The starting design is an antibody Fv modelled against an HTH cro/C1-type domain-containing protein.

Target sequence: MAMKNSIRVQRAIKNITQAELASLVNVSRQTINTMESGKYIPSTVLSLKIAAIFGVSVEQVFELEEGD

Starting design: VH: QVQLVQSGAEVKKPGASVKVSCKASGYTFTRLSIEWVRQAPRQGLEWMGEINGKDGETRLNQKFKDRVTMTRDTSTSTVYMELSSLRSEDTAVYYCAREGVYGGFDYWGQGTLVTVSS VL: DIVMTQTPLSLSVTPGQPASISCRSSQSLLMSDGDSRLYWYLHKPGQPPQLLIYEASNRFSGVPDRFSGSGSGTDFTLKISRVEAEDVGVYYCMQSYEEPFTFGGGTKVEIK

Predicted structure:
């Protein structure tokens, strides 16, 4: 099990698309998509940038799963 | 109102290229990607790729990677899809569509028929 | 590539009767937050495709409540509770879980 995330939910709250989030944090839209699917674990820096865009703590976006 | 208006039908010979335009209105063009989808006669829908409105970056279906070029002009809110080295099997209706906030393709252009014949 | 398989290939429906369309994906479309990247479109004659359902079960703006989507992971269903003449066309499912984005083969709905 990969680390859980609520990126899609947080984007919906902020009315931000995958493309817009990708541009704001300087990654491809596909990178955002693979994070949302759980296939890609972002770096600490990227995780902090994403949380800052949403205006929430990093722990509100990302959650450890058993076995991480 | 979100609207995508495409350029008109084209008739081309094998080996030529075609460039289809898609003008967006009713939303902030730089917020969303534009997707390209085609449908050959009596066939299903096929995703060709997308272009980011803000930075112009593309993600292309590998099937088309060598023959497709996508560009955009933010001043006119217009995207372009160019397909080169045309073959008869490229005869299709070509659609542009907008990326939705919840994913998927929420608003579509009217389609552009491209006919490739000798 | 994720293969999307729709059944049936066609339906002939008496007006006012229900219709049900199945879509199966070759791998799970389930996202980390529990939603599925599955979309339903209707392609009416002479019109571009239109979005009906996003993320498996949510009706898009302006879509009548007679349309409903269900399912998760690999098995999905679109239901029309009472088919009307304006519902004629080809229905497609589509996944945006991974590139290339792929569509089902379509289900043609006709009025008999």
């Amino acid at each position: 099990m990969a680390m859980k995330n609520s990126i899609r939910v947080q984007r919906a709250i902020k009315n931000i698309t995958q493309a817009e989030l990708a541009s704001l944090v300087n990654v491809s839209r596909q990178t955002i998509n693979t994070m949302e699917s759980g296939k890609y674990i972002p770096s600490t820096v990227l995780s902090l940038k994403i949380a800052a865009i949403f205006g929430v703590s990093v722990e509100q976006v990302f959650e450890l799963e058993e076995g991480d | 109102q979100v609207q995508l208006v495409q350029s008109g039908a084209e008739v081309k010979k094998p080996g030529a290229s075609v460039k289809v335009s898609c003008k967006a209105s009713g939303y902030t063009f730089t917020r969303l990607s534009i997707e390209w989808v085609r449908q050959a006669p009596r066939q299903g829908l096929e995703w060709m790729g997308e272009i980011n409105g803000k930075d112009g970056e593309t993600r292309l279906n590998q099937k088309f990677k060598d023959r497709v070029t996508m560009t955009r002009d933010t001043s006119t809110s217009t995207v372009y899809m160019e397909l080169s080295s045309l073959r008869s099997e490229d005869t299709a209706v070509y659609y542009c569509a907008r990326e939705g906030v919840y994913g998927g393709f929420d608003y579509w252009g009217q389609g552009t028929l491209v006919t490739v014949s000798s | 590539d994720i293969v999307m398989t729709q059944t049936p290939l066609s339906l002939s429906v008496t007006p006012g009767q229900p219709a049900s369309i199945s879509c199966r994906s070759s791998q799970s479309l389930l996202m980390s937050d529990g939603d599925s990247r599955l979309y339903w479109y209707l392609h009416k004659p002479g019109q571009p495709p239109q979005l009906l359902i996003y993320e498996a079960s949510n009706r898009f703006s302006g879509v009548p409540d007679r349309f409903s989507g269900s399912g998760s992971g690999t098995d999905f269903t679109l239901k029309i509770s009472r088919v009307e003449a304006e519902d004629v066309g080809v229905y497609y499912c589509m996944q945006s879980y991974e590139e290339p984005f792929t569509f089902g083969g379509g289900t043609k709905v006709e009025i008999k």

Structures and outcomes alike come from prediction, so they are plausible estimates and not measurements. Numbering is sequential along each chain. Heavy- and light-chain residues carry the prefixes H: and L:, and target residues have none.

The heavy chain lies along the target from Arg11 to Glu20, where H:Arg31 forms a salt bridge with Glu20, while H:Glu50 and H:Glu99 pair with Arg29. The light chain surrounds Arg8 with L:Asp33, L:Asp35 and L:Glu55, and also meets Asn33, Glu36, Ser37 and Lys39. Each mutant is made from, and compared with, the best design so far, called the parent.

H:N52F replaces a CDR-H2 asparagine that only grazes Ala19 and Ser23 on a target helix. The variant is predicted to bind the target better. The phenylalanine rests against Ala19 and Glu20, probably covering helix surface that the shorter, polar side chain leaves open. Elsewhere, H:Val101 gains contact with Asn15 and Ile16, while hydrogen bonds from H:Arg31 to Thr17 and L:Arg37 to Asn33 disappear. This mutant becomes the parent.

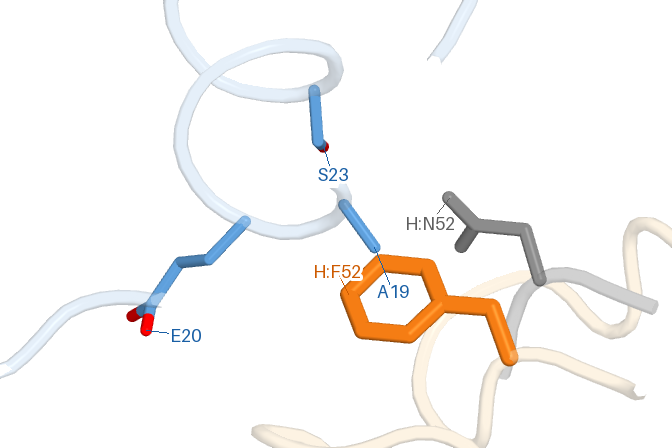
H:N52F beside Ala19, Glu20 and Ser23, with the old side chain gray, the new one orange and target residues blue. These views use one predicted model apiece and draw its polar contacts as dashes; the text follows the consensus of the predictions, so the two can differ.

H:V101I enlarges a CDR-H3 valine that sits against Asn15 and Ile16 and hydrogen-bonds to Arg11 through its backbone. Per the model, the swap probably impairs recognition of the target. Isoleucine keeps these contacts and also reaches Thr17. The added contact brings no benefit, which suggests that the site has little room to spare.

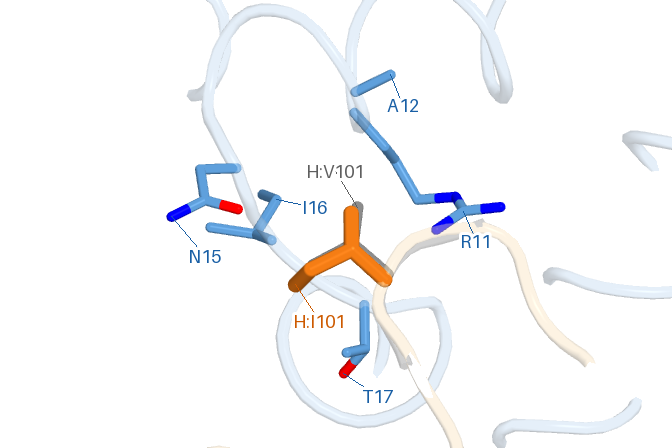
H:V101I with Arg11, Asn15, Ile16 and Thr17 of the target.

L:S32Y alters a CDR-L1 serine that hydrogen-bonds to the Asn5 backbone and shares a main-chain hydrogen bond with Glu36. Introduced into the parent, it produces a large loss in predicted binding. The model finds no reliable placement for this mutant, so its contacts cannot be read. The ring may be too bulky for a position so close to the target backbone.

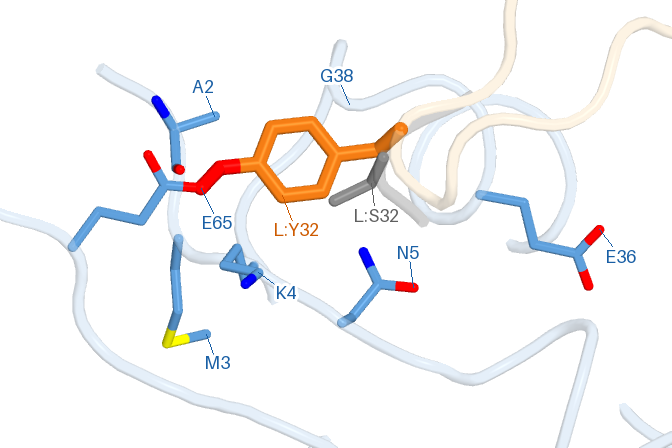
L:S32Y with target residues including Lys4, Asn5 and Glu36.

H:R31K/H:V101H changes two loops. In CDR-H1, H:Arg31 pairs with Glu20 and hydrogen-bonds to the Asn15 backbone, while H:Val101 contacts Arg11, Asn15 and Ile16. The variant is expected to bind the target far worse. No dependable complex emerges, and the loss cannot be assigned to either swap alone.

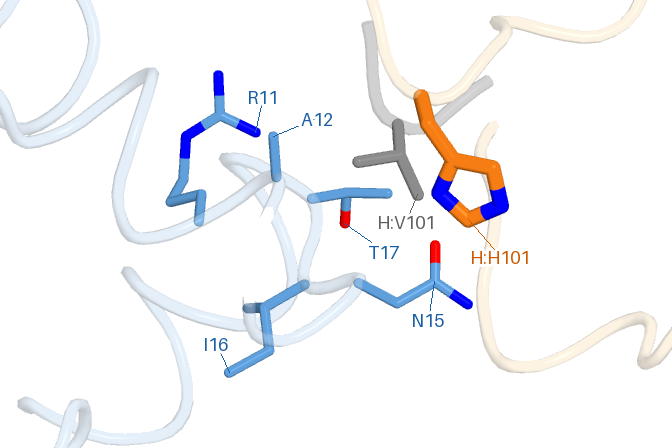
The H:V101H swap with Arg11, Ala12, Asn15, Ile16 and Thr17.

H:R31W changes only the arginine that links Glu20 and the Asn15 backbone. Per the model, it probably impairs recognition severely. The binding geometry is again uncertain. A likely reason is that tryptophan lacks both the positive charge and the flexible reach with which arginine serves its two partners.

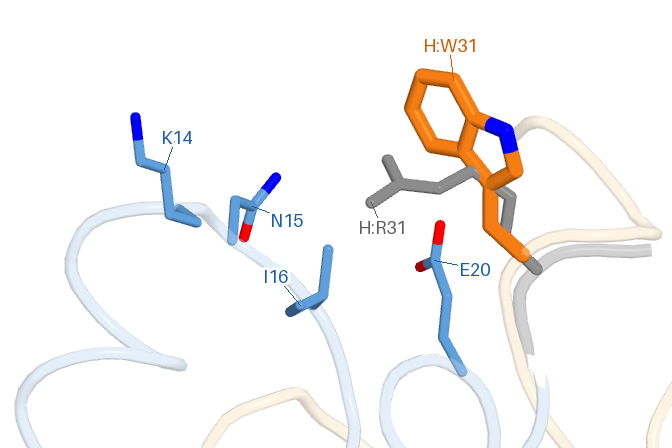
H:R31W near Lys14, Asn15, Ile16 and Glu20.

H:Y102M/L:M31S replaces a CDR-H3 tyrosine lying on Ala12 and a CDR-L1 methionine that touches Glu36 in this parent. Together the swaps produce a loss in computed binding. H:Met102 contacts Arg8 and Ala12, but L:Ser31 scarcely reaches Glu36 and Ser37. H:Val101 also loses Ile16, and L:Arg37 comes close to the like-charged Arg8. Thinner packing and repulsion may both contribute, though this mutant does not separate the swaps.

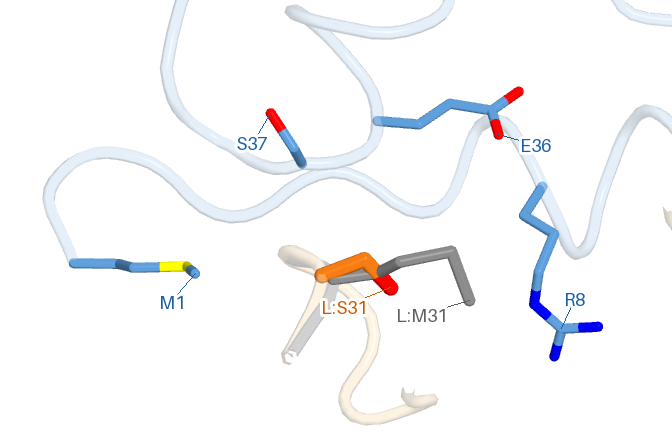
The L:M31S swap with Arg8, Glu36 and Ser37.

L:Y97F removes the hydroxyl from a CDR-L3 tyrosine that leans on Ser37 and Lys39 and bonds to Asn33 through its backbone. The variant is predicted to bind about equally, and the parent is kept. Phenylalanine preserves all these contacts, so the hydroxyl appears dispensable.

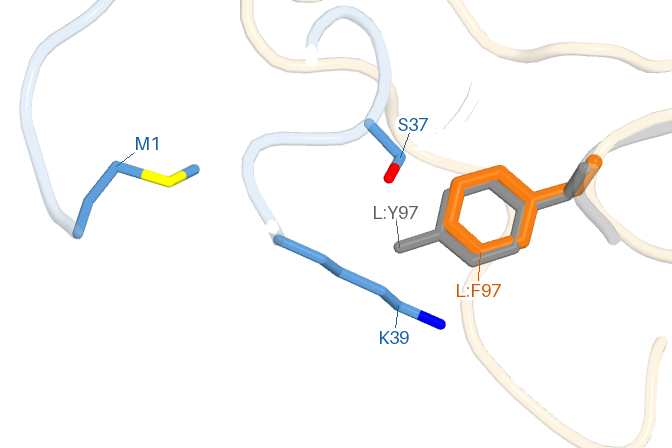
L:Y97F beside Ser37 and Lys39.

L:D35K reverses the charge of a CDR-L1 aspartate that lies against Arg8 and forms a salt bridge with it. Per the model, the swap probably leaves recognition intact, and it is not carried forward. Lysine still touches Arg8 without the bridge, and H:Leu32 loses contact with Thr17. L:Asp33 and L:Glu55 may already supply enough negative charge around this arginine.

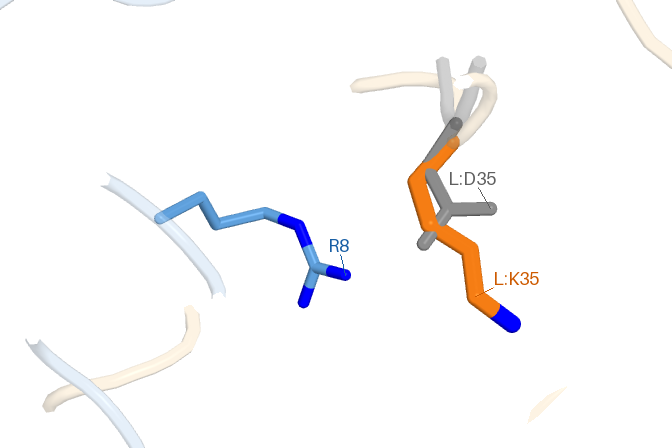
L:D35K next to target Arg8.

H:V101L puts leucine in place of the valine that meets Arg11, Asn15 and Ile16. Introduced into the parent, it produces a loss in modelled binding. Like isoleucine, leucine extends to Thr17. H:Arg31 gains contacts with Thr17 and Glu20, but H:Phe52 comes away from Glu20. A larger side chain here plausibly disturbs the seating of neighboring loops.

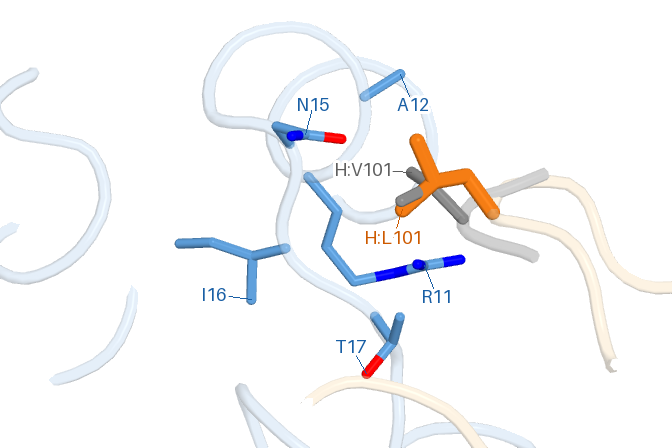
H:V101L with Arg11, Asn15, Ile16 and Thr17.

H:Y102M, now on its own, replaces the tyrosine resting on Ala12. The variant is predicted to bind the target worse. Methionine touches both Ala12 and Arg8, yet a flexible chain may cover this helix less well than a rigid ring. The swap could therefore account for at least part of the loss in H:Y102M/L:M31S.

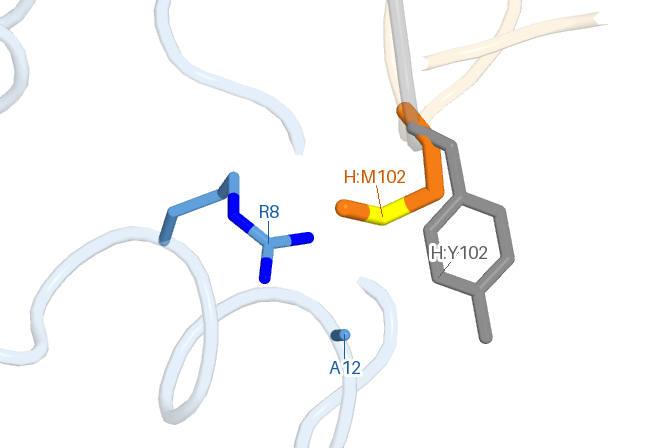
H:Y102M beside Arg8 and Ala12.

H:L32Y exchanges a CDR-H1 leucine that contacts Thr17. Per the model, it probably enhances recognition greatly. Tyrosine has the same partner, but around it H:Arg31 regains its backbone hydrogen bond to Thr17 and its packing against Glu20, and H:Phe52 reaches Ser23. The ring may help settle both loops onto the target. This mutant, carrying H:N52F/H:L32Y, becomes the parent.

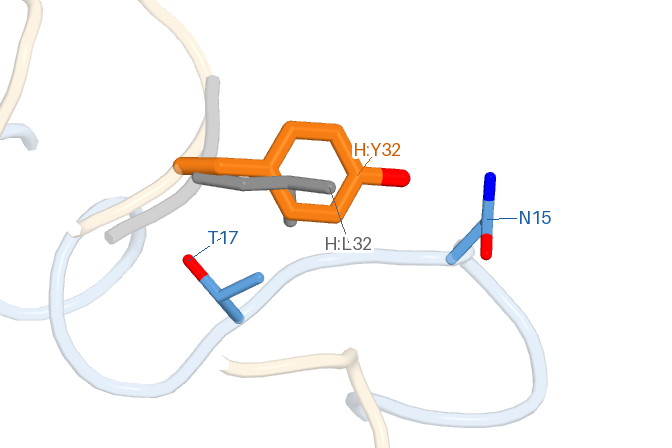
H:L32Y with Asn15 and Thr17.

H:V101N/L:M31N makes two hydrophobic positions polar. In the new parent, the H:Val101 side chain touches Ala12, Asn15 and Ile16, and L:Met31 lies on Arg8. The pair produces a large loss in predicted binding. H:Asn101 hydrogen-bonds to Asn15 but gives up Ala12 and Ile16, and L:Asn31 meets Glu36 instead of Arg8. L:Ser96 loses its backbone bond to Asn33, L:Glu99 loses a salt bridge to Arg29, and L:Arg37 approaches that same arginine. Lost nonpolar packing is a plausible cause, with each swap's share unknown.

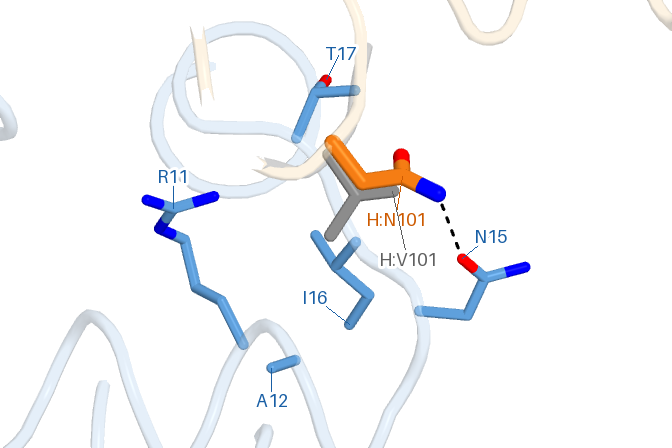
The H:V101N swap with Arg11, Ala12, Asn15 and Ile16.

L:S32Q lengthens the serine that bonds to the backbones of Asn5 and Glu36. The variant is expected to bind the target worse. Glutamine keeps the Glu36 bond, trades Asn5 for the backbones of Ala2 and Met3, and touches Lys4 and Gly38. The links from L:Ser96 to Asn33 and L:Glu99 to Arg29 are lost, suggesting that the light chain shifts to accommodate it.

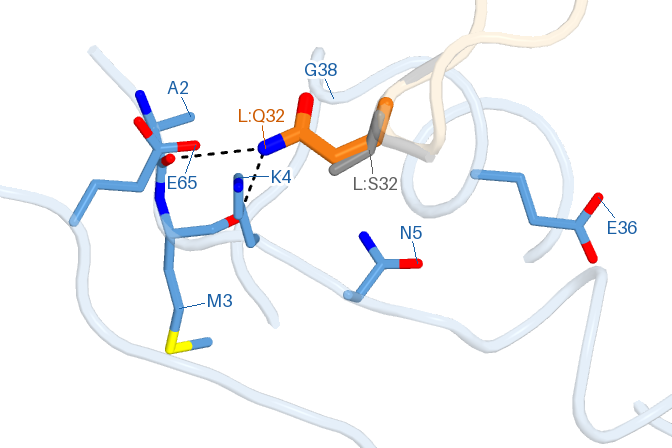
L:S32Q among Ala2, Met3, Lys4, Asn5, Glu36 and Gly38.

H:S33Y places a ring at a CDR-H1 serine that makes only marginal contact with Ala19. Per the model, it probably impairs recognition severely. Tyrosine presses on Ala19 and Arg29, while H:Phe52 loses Glu20. These changes do not readily explain so large a drop, although the ring may crowd the salt bridges around Arg29.

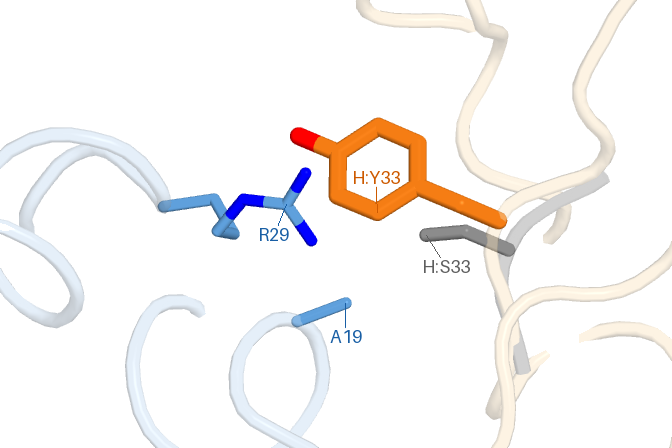
H:S33Y with Ala19 and Arg29.

H:V101T substitutes a hydroxyl for one methyl of the valine lying against Ala12, Asn15 and Ile16. Introduced into the parent, it produces a loss in computed binding. Threonine keeps the backbone bond to Arg11 and adds a hydrogen bond to Asn15, but leaves Ala12 and Ile16. CDR-L3 also loses contacts with Arg29, Gln30 and Asn33. Since threonine is close to valine in shape, nonpolar character seems to matter here as well as size.

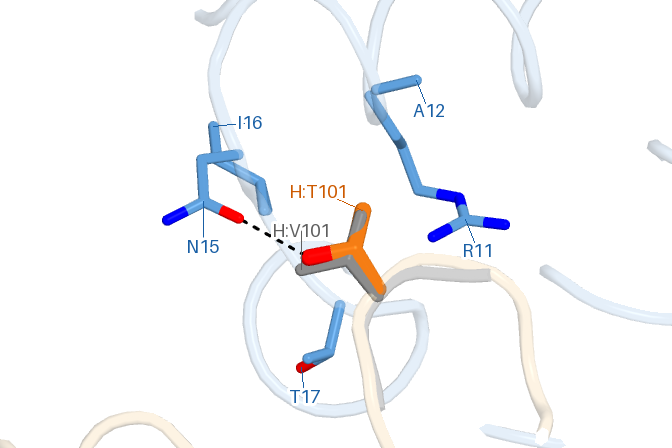
H:V101T with Arg11, Ala12, Asn15 and Ile16.

L:S32P introduces proline at the serine that hydrogen-bonds to Asn5 and Glu36. The variant is predicted to bind the target far worse. Proline touches Glu36 and Ser37 but makes neither bond, probably because it has no hydroxyl and no backbone amide hydrogen. L:Met31 moves from Arg8 to Glu36 and Ser37, and the links from L:Ser96 to Asn33 and L:Glu99 to Arg29 break.

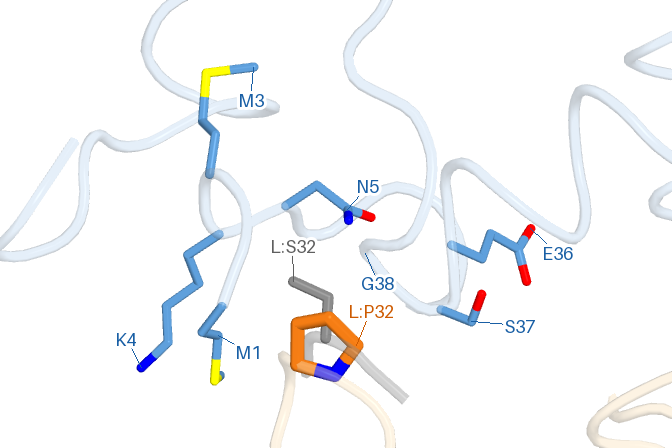
L:S32P with target residues including Asn5, Glu36 and Ser37.

L:M31I/L:D35T changes two CDR-L1 residues that lie against Arg8, the aspartate also forming a salt bridge with it. Per the model, the pair probably enhances recognition of the target, and it is carried forward. L:Ile31 spans Arg8, Glu36 and Ser37, L:Thr35 stays against Arg8 and hydrogen-bonds to it, and L:Ser32 adds a main-chain bond to Ser37. The loop appears to fit more closely, although neither swap can be credited alone.

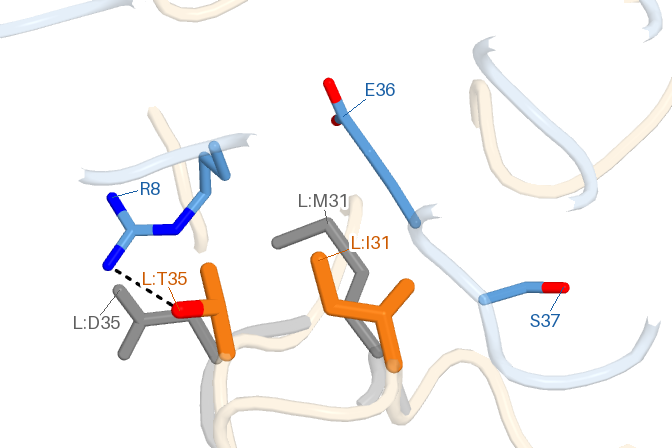
L:M31I/L:D35T with Arg8, Glu36 and Ser37.

The best design of the series is H:L32Y/H:N52F/L:M31I/L:D35T. It is predicted to bind far better than the start, and its interface is modelled with confidence.

Final design: VH: QVQLVQSGAEVKKPGASVKVSCKASGYTFTRYSIEWVRQAPRQGLEWMGEIFGKDGETRLNQKFKDRVTMTRDTSTSTVYMELSSLRSEDTAVYYCAREGVYGGFDYWGQGTLVTVSS VL: DIVMTQTPLSLSVTPGQPASISCRSSQSLLISDGTSRLYWYLHKPGQPPQLLIYEASNRFSGVPDRFSGSGSGTDFTLKISRVEAEDVGVYYCMQSYEEPFTFGGGTKVEIK

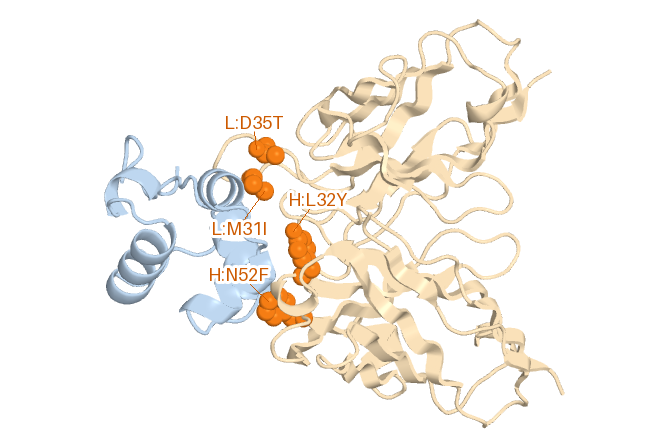
The whole final complex, with the target pale blue, the binder pale orange and the side chains that differ from the start as orange spheres.

On the heavy chain, the predictions favor aromatic rings at two sites, with H:Tyr32 on Thr17 and H:Phe52 across Ala19, Glu20 and Ser23. They also favor keeping H:Arg31 between Asn15 and Glu20, the ring of H:Tyr102 on Ala12, and a compact, nonpolar H:Val101 against Ala12, Asn15 and Ile16. On the light chain, they favor a small L:Ser32 that can hydrogen-bond to the target backbone, along with hydrophobic L:Ile31 and polar L:Thr35 as a pair. Position L:35 does not seem to need a negative charge, nor the ring at L:97 a hydroxyl. Salt bridges from L:Asp33 and L:Glu55 to Arg8, H:Glu50 and H:Glu99 to Arg29, L:Arg37 to Glu36 and L:Glu98 to Lys39 remain in the final model, though no mutant tests them directly.

The predictions disfavor larger or polar residues at H:101, long or bulky side chains or proline at L:32, tryptophan at H:31, tyrosine at H:33 and methionine at H:102. Several of these swaps add contacts and still rank lower, so a new contact is best judged alongside what happens to the packing and hydrogen bonds around it.